The target is a Peptidase_C39 like family protein from Actinomycetes, possibly a single domain of it.

Target sequence: MSEAARDPAQVLGGGLRQPDRRSCGASVLVAARMLAEPAYAAAFTTARSARSATFAREALGLHRRVTGPHDVAGRLQLPWPRAIGTPPWAVARHLTTLSGVPHTIRLTRIGLHEELDEVRAAVGGGHPVALYVGDRWLPRHVVLVVGASAAAWQIYEPASGRVLDVAEEAARTHGLALAGWDVPWFVVRPR

Starting minibinder: DDDLDIDNKAYAGDPERQARIGLIFARFLLAYIAATGDPDSEELLKLAIEILKVVREYRKRQQ

The predicted pose of the binder on its target:
């Protein structure tokens, strides 16, 4: 019974859109918590007419915390300019806190093939994977891999608020087209 | 603001701004590596190197 009720597309449906251009990382982390904690997801979504407003408040609040001097566990962290996004170690710390499993940052712009099985194993074990995407020049955007099959990823994309199916081959060929970004730069996944 | 979402399309068309953002990003990666004993330090260094290759390629094209 519970396996059907925890479909990522069901949990994250309803257009949970990042509240601004700079909050994609925080939006991914709110989404990850909704997947990990049914009570969290249900408590915020019981205000159905304000679902998007609730998500925006949570994402903006989290954005301030993950870029501040203390992480979500109250430990000190290095300051990070908000203008250049959510630092990957803040994402790793947040996902570690949510799951109790250490997370690691792994380059995929080169060596993607070494990470494909790890990503599949992580999402298959119930651990969504943050994926930083961009152009050939820079990482630009963050999405959340929430499901995986042999040939496709199920991805929460915060700019559109959609859960999408993306061919794994698109990652290999640098043709992801996630919010207009084609290149997989790195992932944050369980160690 | 402060995600890797430099998802302003005007930035995509400005290689000089991209190069500066790349240097800033690499600088913060290196500062993090130097300040911490993070087990990911080697991978973060590889990431910084990939970004710096992009900056080097931009500068080469300016000559």
């Amino acid at each position: 019974m519970s396996e059907a009720a925890r479909d990522p597309a069901q949990v994250l449906g309803g257009g949970l859109r990042q509240p601004d251009r700079r909050s994609c990382g925080a939006s991914v982390l709110v989404a990850a918590r909704m997947l990990a904690e049914p009570a969290y997801a249900a408590a915020f979504t019981t205000a159905r007419s304000a679902r998007s407003a609730t998500f925006a408040r949570e994402a903006l609040g989290l954005h301030r915390r993950v870029t501040g001097p203390h992480d979500v566990a109250g430990r000190l962290q290095l300051p990070w300019p908000r203008a250049i996004g959510t630092p990957p170690w803040a994402v790793a710390r947040h996902l570690t806190t949510l799951s109790g499993v250490p997370h690691t940052i792994r380059l995929t712009r080169i060596g993607l093939h070494e990470e494909l099985d790890e990503v599949r194993a992580a999402v298959g074990g119930g651990h969504p994977v943050a994926l930083y995407v961009g152009d050939r020049w820079l990482p630009r955007h963050v999405v959340l891999v929430v499901g995986a099959s042999a040939a496709a990823w199920q991805i929460y994309e915060p700019a559109s608020g959609r859960v999408l199916d993306v061919a794994e081959e698109a990652a290999r060929t640098h043709g992801l087209a996630l919010a207009g970004w084609d290149v997989p730069w790195f992932v944050v996944r369980p160690r | 603001d402060d995600d890797l979402d430099i998802d302003n399309k005007a930035y995509a068309g400005d290689p000089e701004r991209q190069a500066r953002i790349g240097l800033i990003f690499a600088r913060f990666l290196l500062a993090y590596i130097a300040a911490t004993g993070d087990p990911d330090s080697e991978e973060l260094l590889k990431l910084a190197i990939e970004i710096l290759k992009v900056v080097r390629e931009y500068r080469k094209r300016q000559q």

All structures and binding outcomes here are computed predictions, not measurements.

## Mutant 1: Asp2→Pro and Leu44→Pro

The predicted verdict on Asp2→Pro with Leu44→Pro is a large loss against the starting design. Originally, the binder's loop residue Asp2 only grazes target Arg22 and Ala83, while Leu44 in helix 3 rests against target Trp89 and Ile105. The mutant cannot be placed reliably, so there are no new contacts to read. Pro44 is the likelier culprit, since proline lacks the backbone NH that a helix uses for hydrogen bonding.

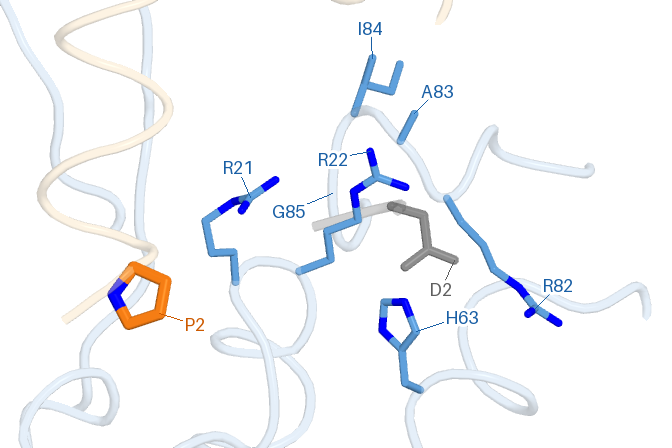
Asp2→Pro overlaid on the earlier pose near target Arg22 and Ala83, with the old side chain gray, the new one orange and target residues blue. In every panel, a dashed line is a polar contact in that particular model; only those that persist from model to model count as bonds in the text.

## Mutant 2: Asp1→His and Leu4→Phe

With Asp1→His and Leu4→Phe in place, the target is predicted to be engaged about as well as by the starting design. Both sit in the binder's opening loop. His1 gives up the contact with target Arg22, and Phe4 keeps target Ile84 but loses Pro139. Those contacts look dispensable here, but with no advantage the starting design stays.

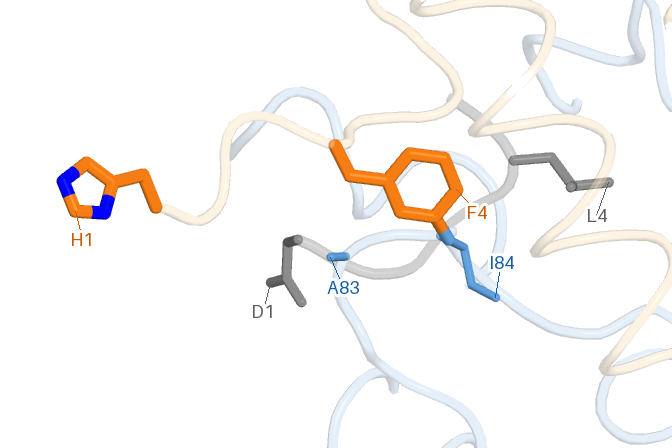
Leu4→Phe and Asp1→His with target Ala83 and Ile84, the old binder overlaid on the new pose.

## Mutant 3: Asp1→Gln and Gln18→Ser

With Asp1→Gln and Gln18→Ser, the modelled complex seems far more tightly bound. Gln1 lets go of target Arg22, while Ser18 in helix 2 does what glutamine did, touching target Trp137 and hydrogen bonding to Arg140.

The new contacts lie nearby: binder Pro15 and Ala19 now meet target Trp137, and binder Ala12 meets target Trp181. Perhaps the shorter serine lets this region settle closer, though neither swap is tested alone. Binder Glu50 loses its salt bridge to target Arg109, but this becomes the best design so far, and both swaps carry forward.

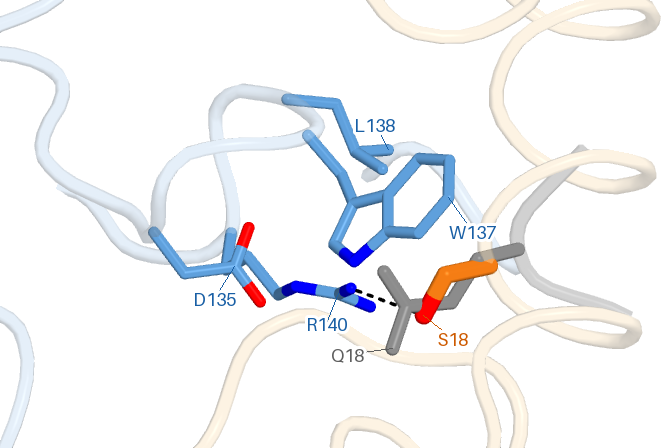
Gln18→Ser among target Asp135, Trp137, Leu138 and Arg140.

## Mutant 4: Lys9→Glu and Ile51→Lys

The short version for Lys9→Glu with Ile51→Lys: much worse predicted binding than the best design so far. In helix 1, Glu9 stays on target Trp181 but loses lysine's hydrogen bond to the Gly180 backbone. In helix 3, Ile51 lies against target Leu138 and Trp185. Lys51 keeps both, adds Pro139 and bonds to the Trp137 backbone, but it brings a charge into a greasy patch. The cost of stripping water from that charge may outweigh the added contacts.

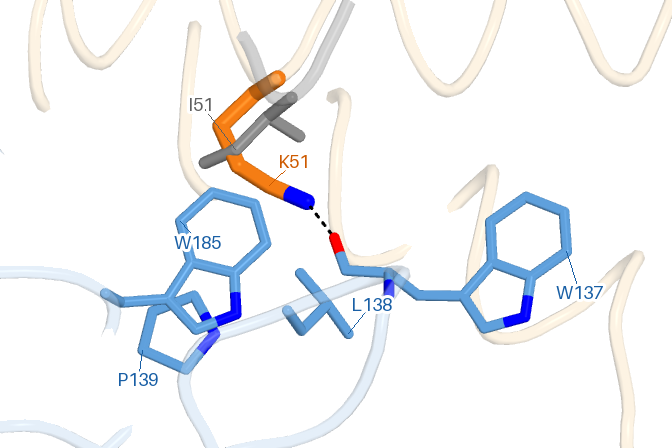
Ile51→Lys beside target Trp137, Leu138, Pro139 and Trp185.

## Mutant 5: Leu47→Phe and Tyr58→Gln

Predicted binding by the Leu47→Phe, Tyr58→Gln mutant trails far behind the best design so far. Both swaps are in helix 3. Phe47 retains leucine's contacts with target Leu107, Trp185 and Phe186 and adds Pro139, while Gln58 still touches target Trp137. The contacts alone don't explain the drop. The phenyl ring may crowd its site, or glutamine may cover the tryptophan less well than tyrosine does.

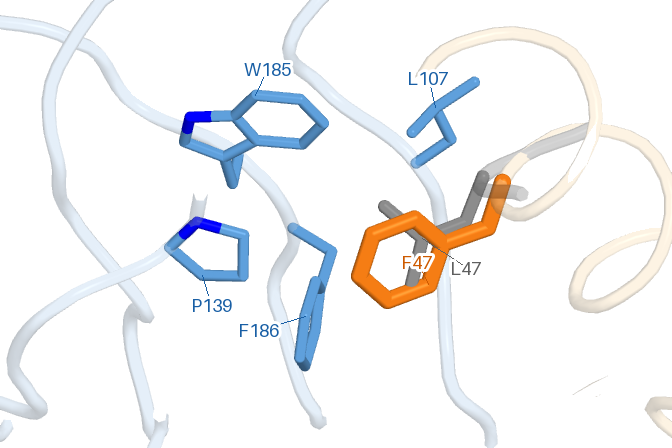
Leu47→Phe against target Leu107, Pro139, Trp185 and Phe186.

## Mutant 6: Asp5→Phe and Tyr11→His

The expected consequence of Asp5→Phe with Tyr11→His is roughly preserved binding. In the opening loop, Phe5 trades a salt bridge with target Arg21 for packing against Arg21 and Arg22, plausibly an even exchange because aromatic rings sit well against arginine. Binder position 11, in helix 1, has no stable target contact with either side chain. Neither swap is kept.

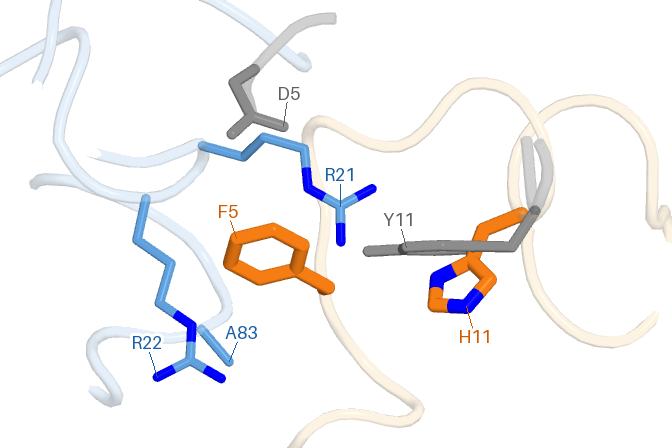
Asp5→Phe and Tyr11→His with target Arg21, Arg22 and Ala83, the old binder overlaid on the new pose.

## Mutant 7: Leu4→Glu and Asp38→Ile

For Leu4→Glu with Asp38→Ile, the computed verdict is a large loss. Binder Leu4 leans on target Ile84, whereas Glu4 finds no lasting partner, as one might expect of a carboxylate offered a nonpolar surface. Binder loop position 38 merely goes from brushing target Trp89 to brushing Arg75. The lost hydrophobic contact is the visible suspect, but removing Asp38 could also unsettle the turn between helices 2 and 3.

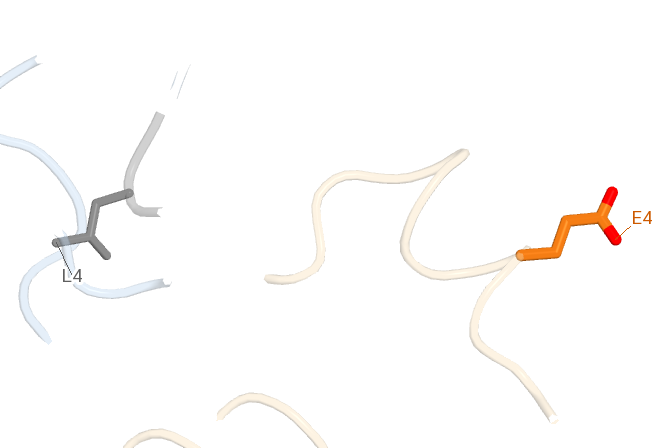
Leu4→Glu with the old binder overlaid on the new pose and no target residue near enough to draw.

## Mutant 8: Ala19→Lys and Val55→Tyr

With Ala19→Lys and Val55→Tyr in place, modelled engagement of the target is worse than for the best design so far. Ala19 in helix 2 and Val55 in helix 3 both touch target Trp137. Lys19 loses that contact, Tyr55 hardly reaches the ring, and binder Pro15 comes off it too. Small side chains at these positions probably let the tryptophan nestle against the helices.

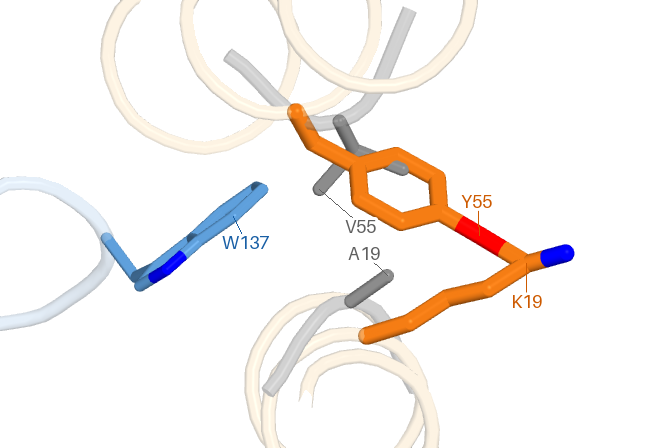
Val55→Tyr and Ala19→Lys around target Trp137.

## Mutant 9: Asp5→Glu and Ile51→Met

With Asp5→Glu and Ile51→Met, the predicted complex seems far more loosely bound. Glu5 drops the salt bridge to target Arg21 and only skims Arg22. Met51 contacts target Pro139 in place of Leu138 and Trp185. Mutant 6 tolerates losing the same salt bridge, albeit with new packing in return, so suspicion falls more on position 51, where flexible methionine may fit less snugly than branched isoleucine.

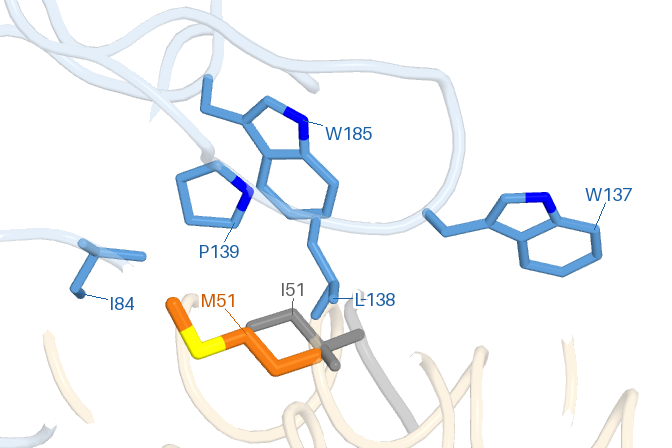
Ile51→Met near target Leu138, Pro139 and Trp185.

## Mutant 10: Ile21→His and Phe25→Tyr

In short, Ile21→His with Phe25→Tyr is predicted to bind better. Both are in helix 2. His21 keeps isoleucine's contact with target Leu138, and Tyr25 holds on to target Trp80, Ile84 and Pro139 while also reaching Leu138. Elsewhere, binder Asp7 gains packing and a hydrogen bond with target His141.

The pair may cover this hydrophobic surface more fully while offering polar edges to water, but the credit can't be divided. Both swaps join the best design so far.

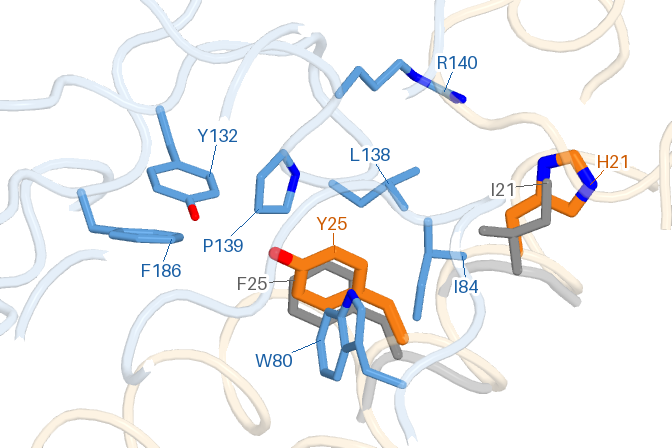
Phe25→Tyr and Ile21→His with target Trp80, Ile84, Leu138 and Pro139.

## Mutant 11: Tyr25→Asn and Glu43→Asp

Computed binding for Tyr25→Asn with Glu43→Asp falls far short of the best design so far. Small, polar Asn25 makes only glancing contacts where tyrosine spans target Trp80, Ile84, Leu138 and Pro139. In helix 3, Glu43 forms a salt bridge with target Arg106 and a hydrogen bond to the Leu107 backbone. Asp43, one methylene shorter, makes neither and touches target Ile105 instead. Both swaps appear to cost reach, and either could explain the result.

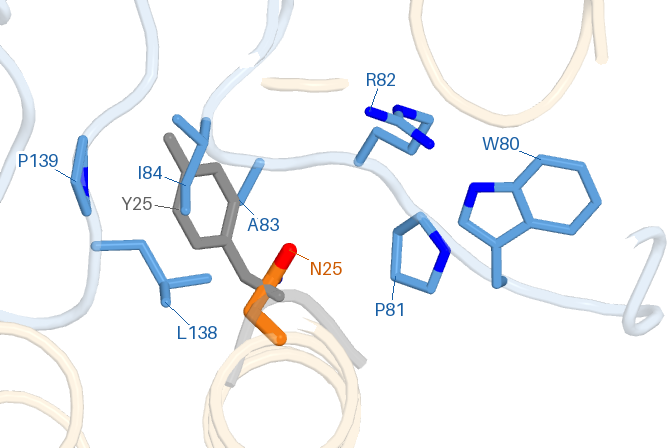
Tyr25→Asn facing target Trp80, Ala83, Ile84, Leu138 and Pro139.

## Mutant 12: Ser18→Glu and Asp40→Glu

The predicted consequence of Ser18→Glu with Asp40→Glu is weakened binding. In the loop before helix 3, Glu40 reproduces aspartate's hydrogen bonds to target Thr104 and the Ile105 backbone, along with its salt bridge to Arg191. Glu18 gains a salt bridge with target Arg140 but sits near the like charge of Asp135. Repulsion there, or simply the extra length, may be to blame, and length would also fit the earlier result with glutamine and serine.

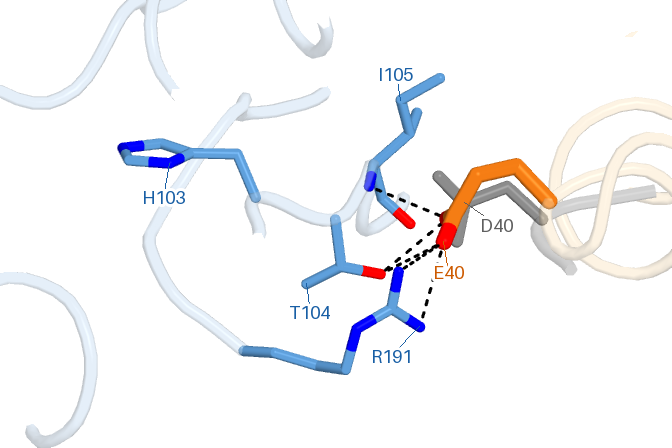
Asp40→Glu beside target His103, Thr104, Ile105 and Arg191.

## Mutant 13: Leu4→Phe and Asp5→Asn

On Leu4→Phe with Asp5→Asn, the modelled verdict is about neutral. Phe4 keeps target Ala83 but not Ile84, and uncharged Asn5 exchanges the salt bridge with target Arg21 for contact with Arg22. Again, binder position 4 seems to accept a larger hydrophobe, and the salt bridge looks optional. The best design so far is unchanged.

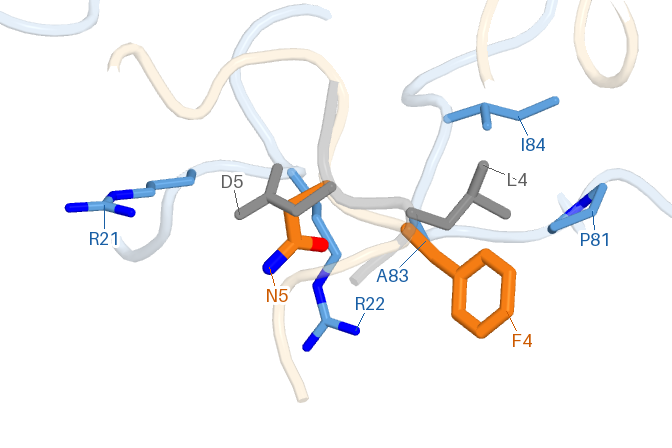
Asp5→Asn and Leu4→Phe near target Arg21, Arg22, Ala83 and Ile84.

## Mutant 14: Asp7→Pro and Leu29→Val

With Asp7→Pro and Leu29→Val in place, the binder is expected to hold the target about as well as the best design so far. In the opening loop, Pro7 retains only target Arg21, losing contact with Arg140 and hydrogen bonds to His141 and Trp181. In helix 2, the shorter Val29 keeps target Trp80 but misses Trp89. The contacts don't explain why this costs so little, though exposed hydrogen bonds often add little because water can replace them. Neither swap carries forward.

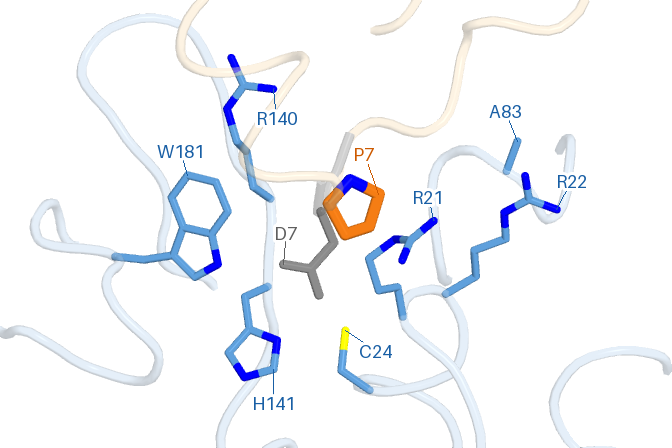
Asp7→Pro with target Arg21, Arg140, His141 and Trp181.

## Mutant 15: Leu47→Met and Ile51→Phe

With Leu47→Met and Ile51→Phe, the computed complex looks much more loosely bound. Met47 keeps target Leu107 and Phe186 but trades Trp185 for Ile105. Phe51 touches the same target residues as isoleucine: Leu138, Pro139 and Trp185. Farther away, binder Ile6 and Lys9 lose their hydrogen bonds to target Arg140 and Gly180, respectively. Both replacements are hydrophobic, so shape is the probable issue, with a poor fit on helix 3 perhaps shifting the rest of the binder.

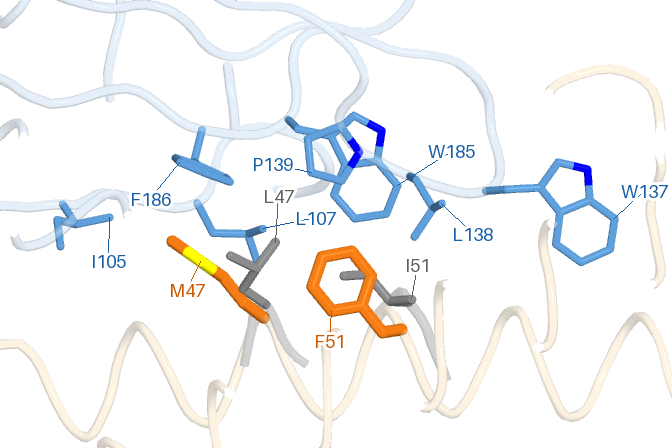
Leu47→Met and Ile51→Phe among target Ile105, Leu107, Leu138, Pro139, Trp185 and Phe186.

## Mutant 16: Asn8→Leu and Leu47→Pro

The short answer for Asn8→Leu with Leu47→Pro: much worse predicted binding. In the opening loop, Asn8 scarcely meets target Arg21, whereas Leu8 lies against target Ile84 and Leu138 and makes a backbone hydrogen bond with Arg140. However, binder Asp2 and Asp5 lose their salt bridges, and Ile6 loses its backbone pairing with target Ala83. Pro47 gives up target Trp185 and probably distorts helix 3, so either region could be responsible.

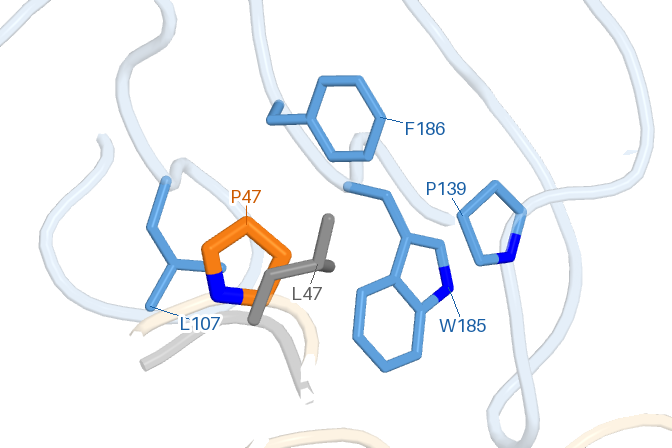
Leu47→Pro beside target Leu107, Pro139, Trp185 and Phe186.

## Mutant 17: Leu4→Phe and Lys9→Pro

Predicted binding by the Leu4→Phe, Lys9→Pro mutant resembles that of the best design so far. Phe4 matches leucine's contacts with target Ala83 and Ile84. Pro9 loses the hydrogen bond to the target's Gly180 backbone but stays against Trp181. Proline is probably tolerated because this is the start of helix 1, where its missing NH matters little. That also points toward Lys51 as the trouble in mutant 4, which loses the same bond. Neither swap is kept.

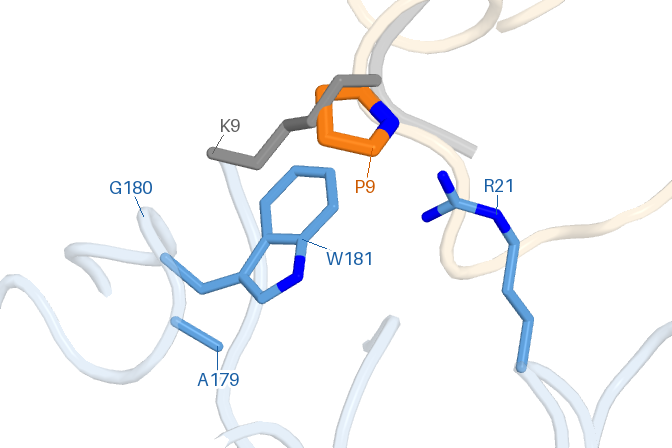
Lys9→Pro near target Ala179, Gly180 and Trp181.

## The final design and what this target wants

The best design overall is mutant 10, which carries Asp1→Gln, Gln18→Ser, Ile21→His and Phe25→Tyr and is predicted to bind far better than the start, with a confidently modelled interface.

Final sequence: QDDLDIDNKAYAGDPERSARHGLIYARFLLAYIAATGDPDSEELLKLAIEILKVVREYRKRQQ

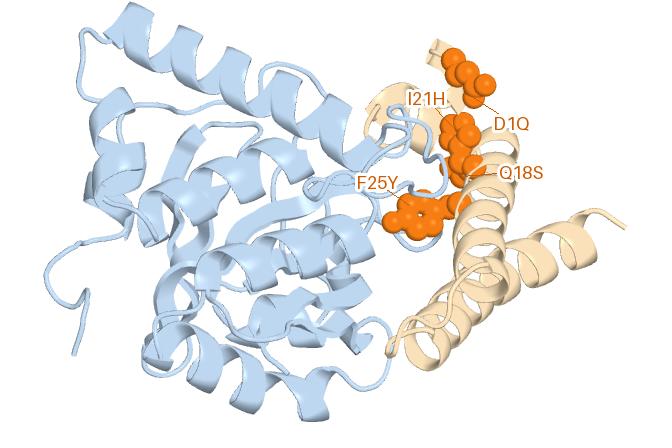
The whole final complex, with the target pale blue, the binder pale orange and side chains that differ from the start as orange spheres.

The predictions favor a closely fitted hydrophobic center, although paired swaps make each position's role an inference. On binder helix 3, keep Leu47 against target Leu107, Trp185 and Phe186, and Ile51 against target Leu138, Pro139 and Trp185. Every mutant altering either fares far worse, even with hydrophobic replacements. On helix 2, they favor aromatic Tyr25 together with His21. Binder Phe28, Tyr32 and Leu44 extend the packing over target Trp80 and Trp89, though the first two are never varied.

Around target Trp137, the favored binder residues are small: Ser18, Ala19 and Val55. For polar contacts, the models support an acid at binder position 40 facing target Arg191, and glutamate's reach at 43 toward target Arg106. The binder's N-terminal stretch is more forgiving, accepting changes at 1, 5, 7 and 9, while position 4 appears to want a hydrophobe such as leucine or phenylalanine.

In the binder, the predictions argue against proline within helix 3, charge at 4 or 51, long side chains at 18 and 19, and a small polar residue at 25.